Client: The target is a DRBM domain-containing protein from Trametes: MANNGGTVELNNYLQARGLVPMLSWEDKPDGPRHETRWISQCKIGGEVLGTGTGPKLNVARDAAANEALVVLHARDANPETEDGGDAKTAVPEPATSGLRDSPEDRSTFR
The starting binder is this nanobody: QVQLVESGGGLVQAGGSLRLSCAASGFTGDIVVAAWYRQAPGKEREWVAAILISGGVTRYADSVKGRFTISRDNAKNTVYLQMNSLKPEDTAVYYCNVQEEIRPGYYDNYWGQGTQVTVSA
How does it sit on the target?

Consultant: All structures here are models, and the binding outcomes are predictions drawn from them, not measurements. Numbering runs sequentially along each chain, without an antibody scheme.

The nanobody lies along a target helix. Its CDR2 residues Leu52, Val57 and Arg59 cover the stretch from target Asn66 to Val70, while its Val33, Gln99 and Tyr107 gather around target His73. Framework residues Tyr37, Arg45, Trp47 and Trp111 meet the patch formed by target Ala74, Ala77 and Asn78. CDR3 also reaches another helix at target Tyr13, Ala16 and Arg17. Each nanobody mutant is compared with the reference, the best design so far.

Client: Is Asp30→Glu with Arg103→Phe harmful or helpful to the complex?

Consultant: Harmful, by prediction. Neither Asp30 in CDR1 nor Arg103 in CDR3 holds a steady contact with the target, and the mutant cannot be placed reliably, so the contacts leave this loss unexplained.

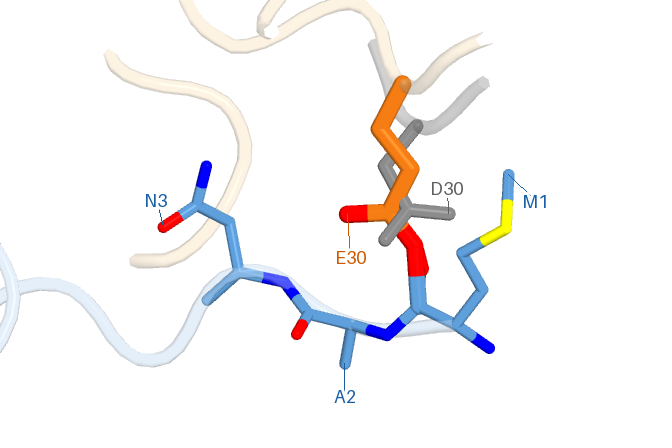
Asp30→Glu near target Met1, Ala2 and Asn3, with the old side chain gray, the new one orange and target residues blue. These views use one predicted model apiece and draw its polar contacts as dashes; only those that persist from model to model count as bonds in the text.

Client: How should Leu52→Asp with Tyr110→Lys rank against the reference?

Consultant: Below it in predicted binding, with no dependable pose. Leu52 rests against target Asn66 and Leu69, whereas Tyr110 in CDR3 has no stable partner. Putting a carboxylate in a hydrophobic contact may be costly, though the two mutations are not separated.

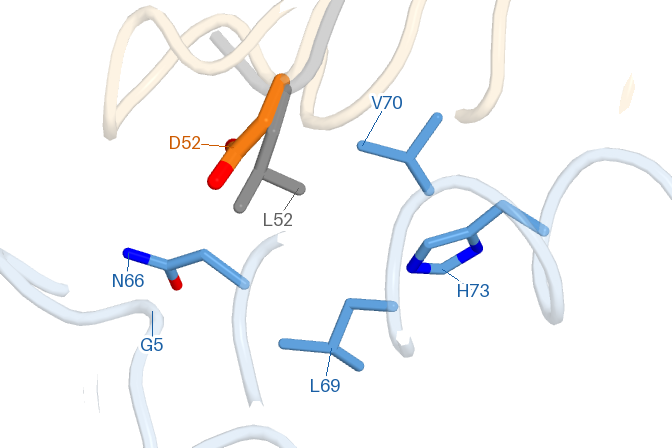
Leu52→Asp laid onto the earlier pose, near target Asn66, Leu69 and Val70.

Client: What do Gly105→Arg and Tyr107→Pro do to the strength of the complex?

Consultant: They are predicted to weaken it. In the reference, the Gly105 backbone hydrogen-bonds to target Arg17, and Tyr107 lies against target Tyr13 and His73. The mutant's placement is uncertain. Proline removes the aromatic ring and constrains CDR3, while arginine could repel target Arg17; either might be responsible.

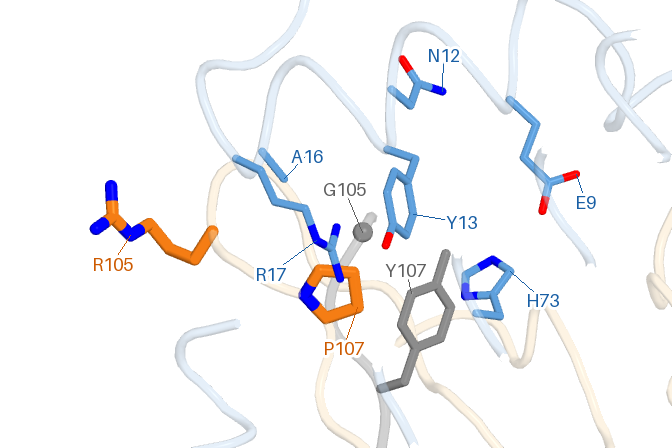
Gly105→Arg and Tyr107→Pro near target Tyr13, Arg17 and His73.

Client: How would Gln99→Arg change the interaction?

Consultant: It would strengthen it greatly, the models predict, and this mutant becomes the reference. Gln99 in CDR3 hydrogen-bonds to both the side chain and backbone of target His73. In a shifted pose, arginine gives up the backbone bond, keeps the other and adds a salt bridge to target Asp76. That charge pairing probably outweighs having the positive target Arg17 nearby.

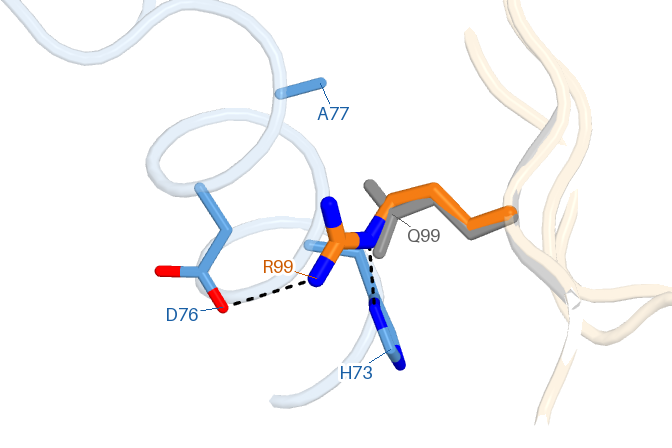
Gln99→Arg near target His73, Asp76 and Ala77, with the old binder laid onto the new pose.

Client: Does Val32→Leu help or hurt?

Consultant: Neither, as predicted binding goes, so it is not kept. Val32 in CDR1 only grazes target His73, while the longer leucine reaches target Asn4, Glu9 and His73. The pose shifts, bringing binder Asp30 and Ser54 against target Asn4. Extra contact evidently need not mean a better design.

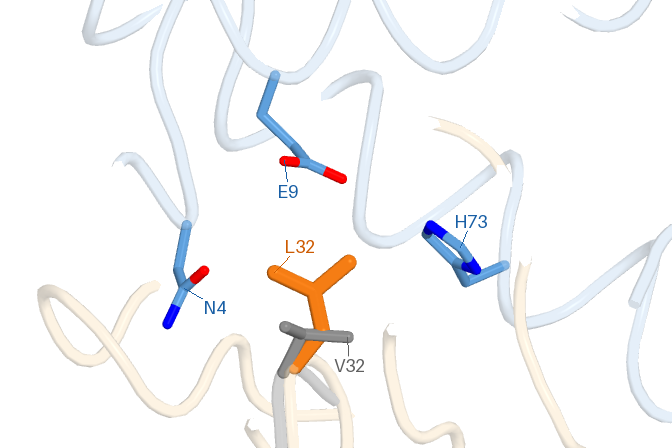
Val32→Leu near target Asn4, Glu9 and His73, with the old binder laid onto the new pose.

Client: Predict the effect of Arg59→Asp on complex formation.

Consultant: It is predicted to be strongly disfavoured. Arg59 in CDR2 forms a salt bridge with target Glu67 and leans on target Val70. Aspartate loses the bridge and hardly reaches that valine as the pose moves. A short, negative side chain seems poorly suited beside this glutamate.

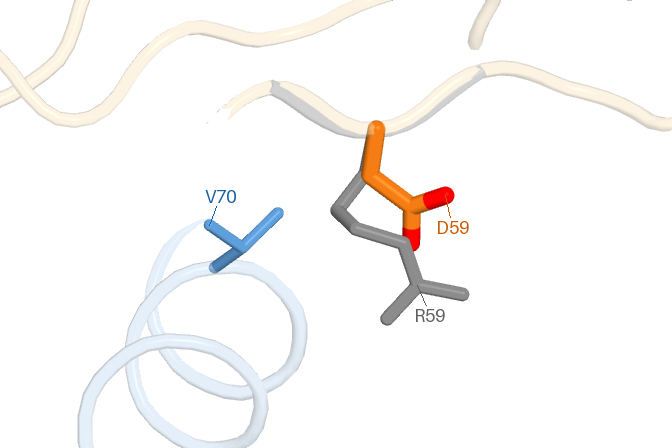
Arg59→Asp near target Val70, with the old binder laid onto the new pose.

Client: Is Ser54→Gln harmful or helpful?

Consultant: Neither; the prediction is roughly neutral, and serine stays. Ser54 in CDR2 hydrogen-bonds to target Asn3, while glutamine finds no lasting partner in the shifted pose. That bond near the target's N-terminus probably contributes little.

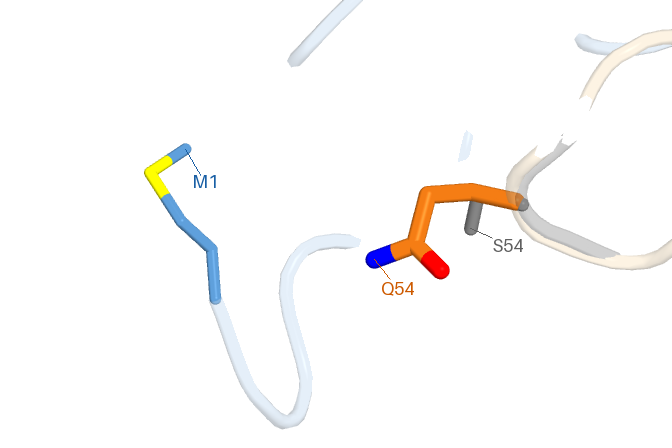
Ser54→Gln near target Met1, with the old binder laid onto the new pose.

Client: Where should Val33→Ile with Ala50→Trp rank?

Consultant: Far below the reference in predicted binding. Val33 in CDR1 sits against target His73, and Ala50 in CDR2 just brushes target Val70. Both replacements are larger, tryptophan especially, so crowding against the helix is plausible, but there is no reliable mutant pose to confirm it.

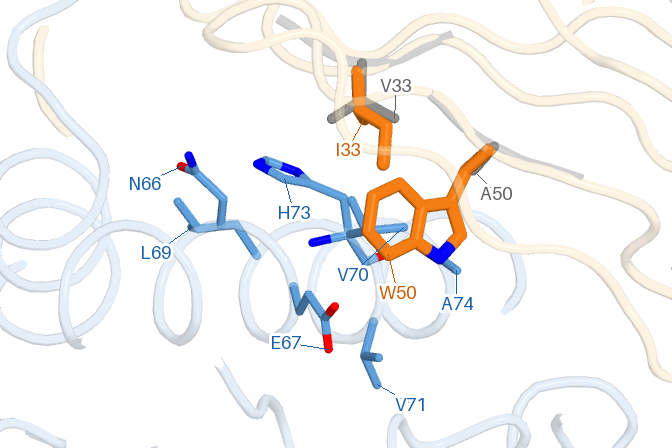
Val33→Ile and Ala50→Trp laid onto the earlier pose, near target Val70, His73 and Ala74.

Client: What do Val57→Arg and Pro104→Leu do to the complex's strength?

Consultant: They weaken it sharply in the prediction. Val57 in CDR2 touches target Asn66 and Glu67; arginine retains only the asparagine and makes no salt bridge. Position 104 in CDR3 meets target Asn12 either way. The pose shifts and binder Arg45 loses its backbone hydrogen bond to target Asn78, so the pair may disturb how the framework sits.

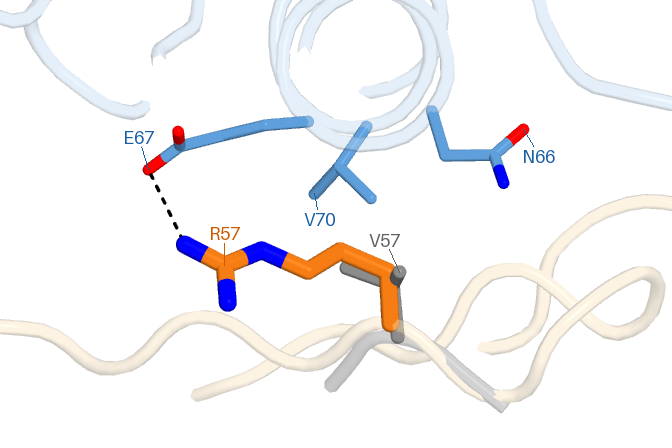
Val57→Arg near target Asn66, Glu67 and Val70.

Client: How would Val32→Leu with Val57→Thr change the interaction?

Consultant: It is expected to strengthen it, and both mutations enter the reference. Leu32 again reaches target Asn4, Glu9 and His73, and Thr57 keeps valine's contacts with target Asn66 and Glu67. As the pose adjusts, binder Arg59 gains hydrogen bonds to the backbone of target Leu49 and Glu67. Since Leu32 alone is neutral, threonine appears to matter, at least in this pairing. It offers valine's shape with a hydroxyl that may suit these polar neighbours.

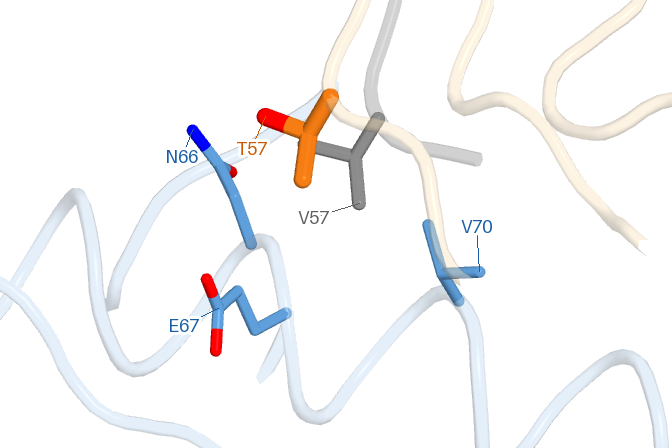
Val57→Thr near target Asn66, Glu67 and Val70.

Client: Does Asn109→Tyr help or hurt?

Consultant: It hurts predicted binding. Asn109 in CDR3 rests on target Ala77, whereas tyrosine meets target Pro79 instead. The pose changes, and binder Arg45 loses its hydrogen bonds to target Asn78. The larger ring may push the framework away from the end of the helix.

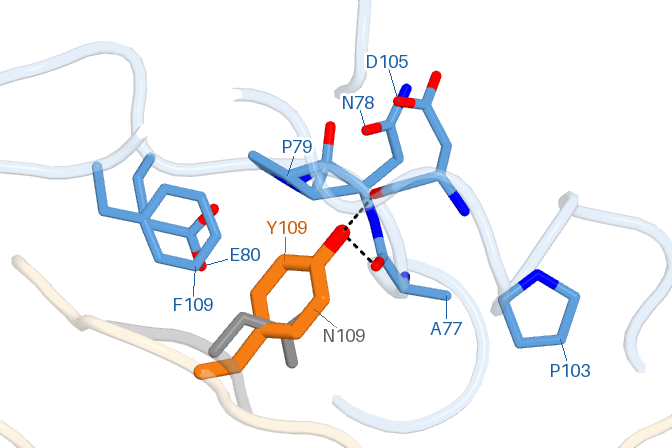
Asn109→Tyr near target Ala77, Asn78 and Pro79, with the old binder laid onto the new pose.

Client: Predict how Pro104→Lys with Asn109→Val affects complex formation.

Consultant: Formation is predicted to be heavily disfavoured. These CDR3 residues originally touch target Asn12 and Ala77, respectively, and the mutant has no trustworthy pose. Losing proline's rigidity or asparagine's polar amide could unsettle the loop, but neither effect is isolated.

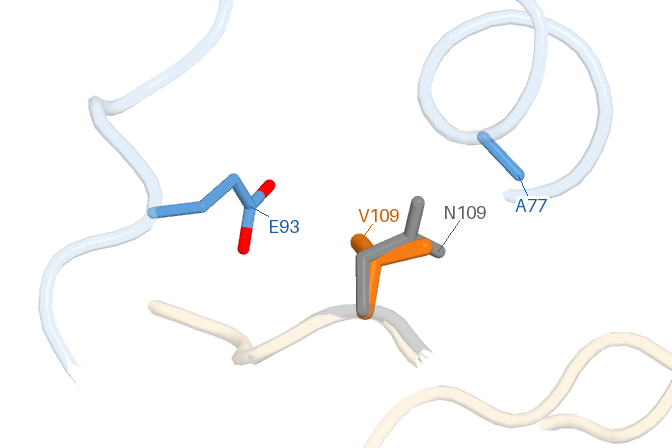
Asn109→Val laid onto the earlier pose, near target Ala77 and Glu93.

Client: Is Ala50→Tyr with Arg99→Lys harmful or helpful?

Consultant: Very harmful, according to the prediction, and no clear pose emerges. Tyrosine adds bulk where Ala50 skims target Val70. Lysine keeps the positive charge but may not bridge target His73 and Asp76 as arginine's broad guanidinium group does. Both mutants with an aromatic residue at binder position 50 fare badly, though each carries another mutation.

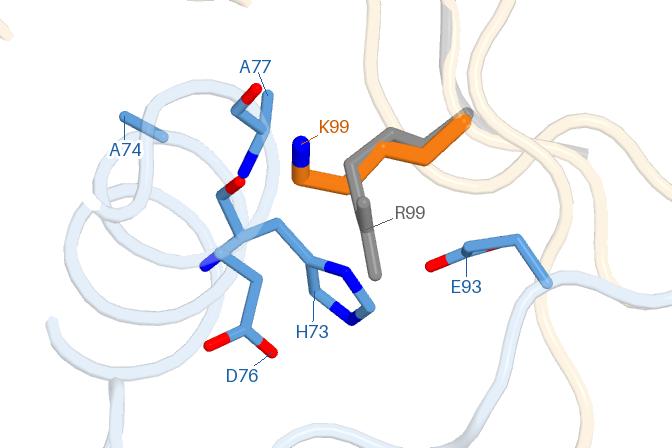
Arg99→Lys laid onto the earlier pose, near target His73, Asp76 and Ala77.

Client: How should Asp108→Trp rank against the reference?

Consultant: Far below it in computed binding. Asp108 in CDR3 has no consistent target contact. Tryptophan picks up target Ala95 and Thr96, while binder Arg59 stops packing against target Glu67. That may be a poor exchange, although it hardly explains so large a drop.

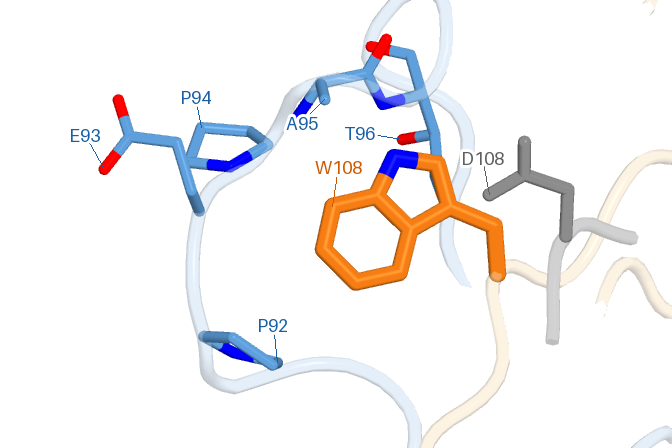
Asp108→Trp near target Pro94, Ala95 and Thr96.

Client: What do Ile102→Val and Tyr110→Ile do to the strength of the complex?

Consultant: They are predicted to strengthen it, and both join the reference. Ile102 has no steady contact and Tyr110 only grazes target Ala95 and Thr96; neither smaller CDR3 replacement engages the target. The pose shifts, however, bringing binder Ala24 and Phe27 against target Phe109, with Phe27 also meeting target Arg110. The benefit seems indirect and cannot be assigned to either mutation.

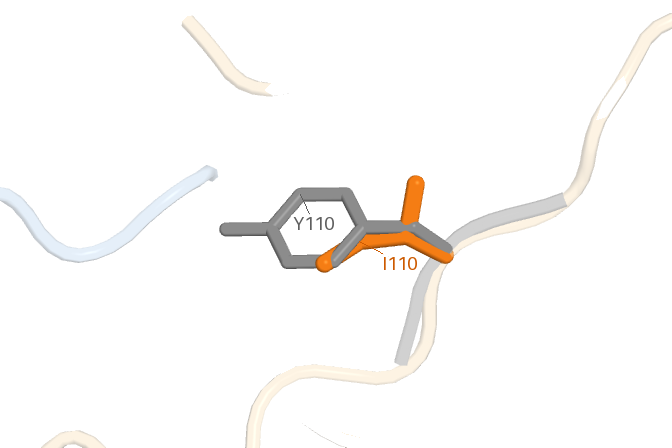
Tyr110→Ile with the old binder laid onto the new pose and no target residue close enough to draw.

Client: How would Asn97→Gln with Val102→Ile change the interaction?

Consultant: It would weaken it greatly, by prediction. In CDR3, position 97 still just brushes target Ala77, and position 102 still lacks a partner. But the pose moves: binder Arg45 loses its backbone bond to target Asn78, and target Ala77 loses a hydrogen bond from binder Asn109 and packing from binder Trp111. The longer glutamine may disturb this patch, though restoring Ile102 could also contribute.

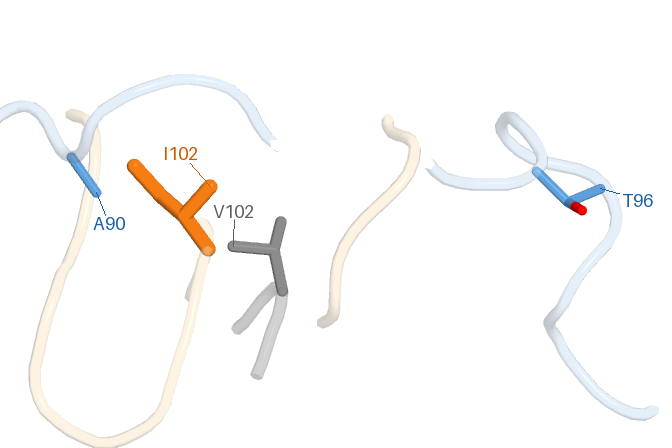
Val102→Ile near target Ala90 and Thr96.

Client: Does Ser54→Ala help or hurt?

Consultant: Neither is predicted, so the reference stands. Ser54 now only skims target Ala2, Asn3, Asn4 and Ser107, and alanine settles against target Asn4 as the pose shifts. As with glutamine here, the serine hydroxyl appears dispensable.

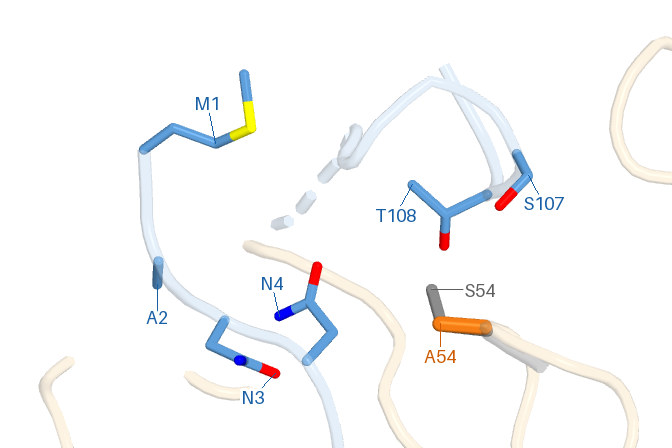
Ser54→Ala near target Ala2, Asn3, Asn4 and Ser107.

Client: Predict the outcome of Gly55→Ile with Thr57→Val.

Consultant: Complex formation is predicted to be strongly disfavoured. In CDR2, position 55 trades a faint contact with target Ser107 for one with target Asn66, while position 57 keeps its partners. The pose shifts, and binder Ala24 and Phe27 lose their hold on the target's C-terminal tail. Replacing flexible glycine with a bulky residue may reshape the loop, and losing threonine may add to the cost.

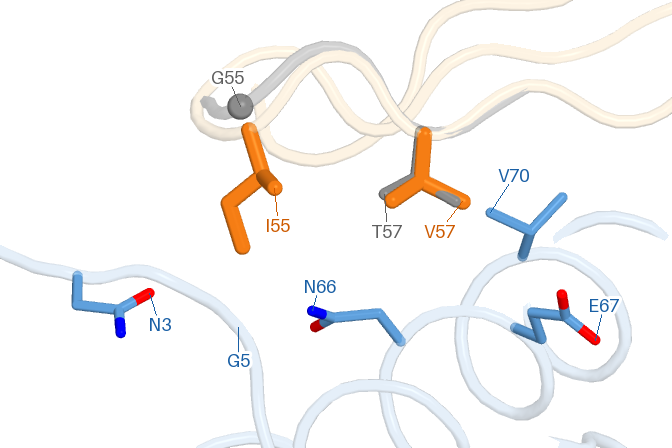
Gly55→Ile and Thr57→Val near target Asn66, Glu67 and Val70, with the old binder laid onto the new pose.

Client: Which design is best overall?

Consultant: The one carrying Val32→Leu, Val57→Thr, Gln99→Arg, Ile102→Val and Tyr110→Ile. Its interface is modelled with confidence, and its predicted binding is far better than the starting design's: QVQLVESGGGLVQAGGSLRLSCAASGFTGDILVAAWYRQAPGKEREWVAAILISGGTTRYADSVKGRFTISRDNAKNTVYLQMNSLKPEDTAVYYCNVREEVRPGYYDNIWGQGTQVTVSA

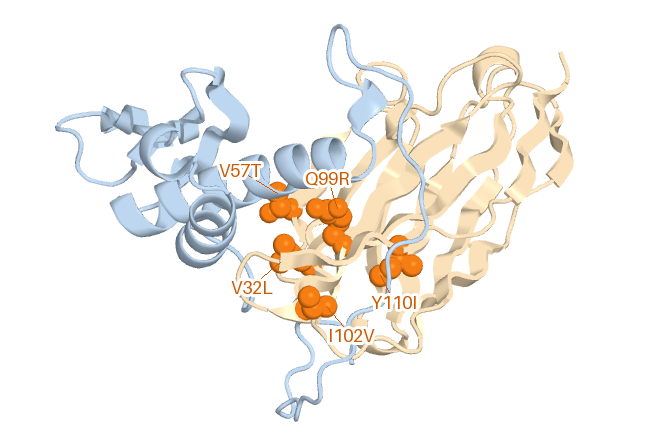
The whole final complex, with the target pale blue, the binder pale orange and side chains that differ from the start as orange spheres.

Client: What does this target want from a binder?

Consultant: The predictions favour arginines at binder positions 59 and 99, paired with target Glu67 and Asp76 along the helix. Single mutations support both. They also favour small, polar Thr57 alongside Leu32, and the smaller Val102 and Ile110 together. The best model retains hydrophobic Leu52 and aromatic Tyr107, with binder Tyr37, Arg45, Asn109 and Trp111 holding target Ala77 and Asn78. Packing against target Phe109 may help too, though contacts with a terminal tail deserve caution.

Binder position 54 tolerates alanine or glutamine. The predictions argue against aspartate at 59 and large aromatics at 108 or 109, and, less certainly because the mutations come in pairs, against bulk at 50 or 55, charge at 52 or 57, and proline at 107. Overall, they favour matching the helix's acidic residues while keeping the framework seated at its end.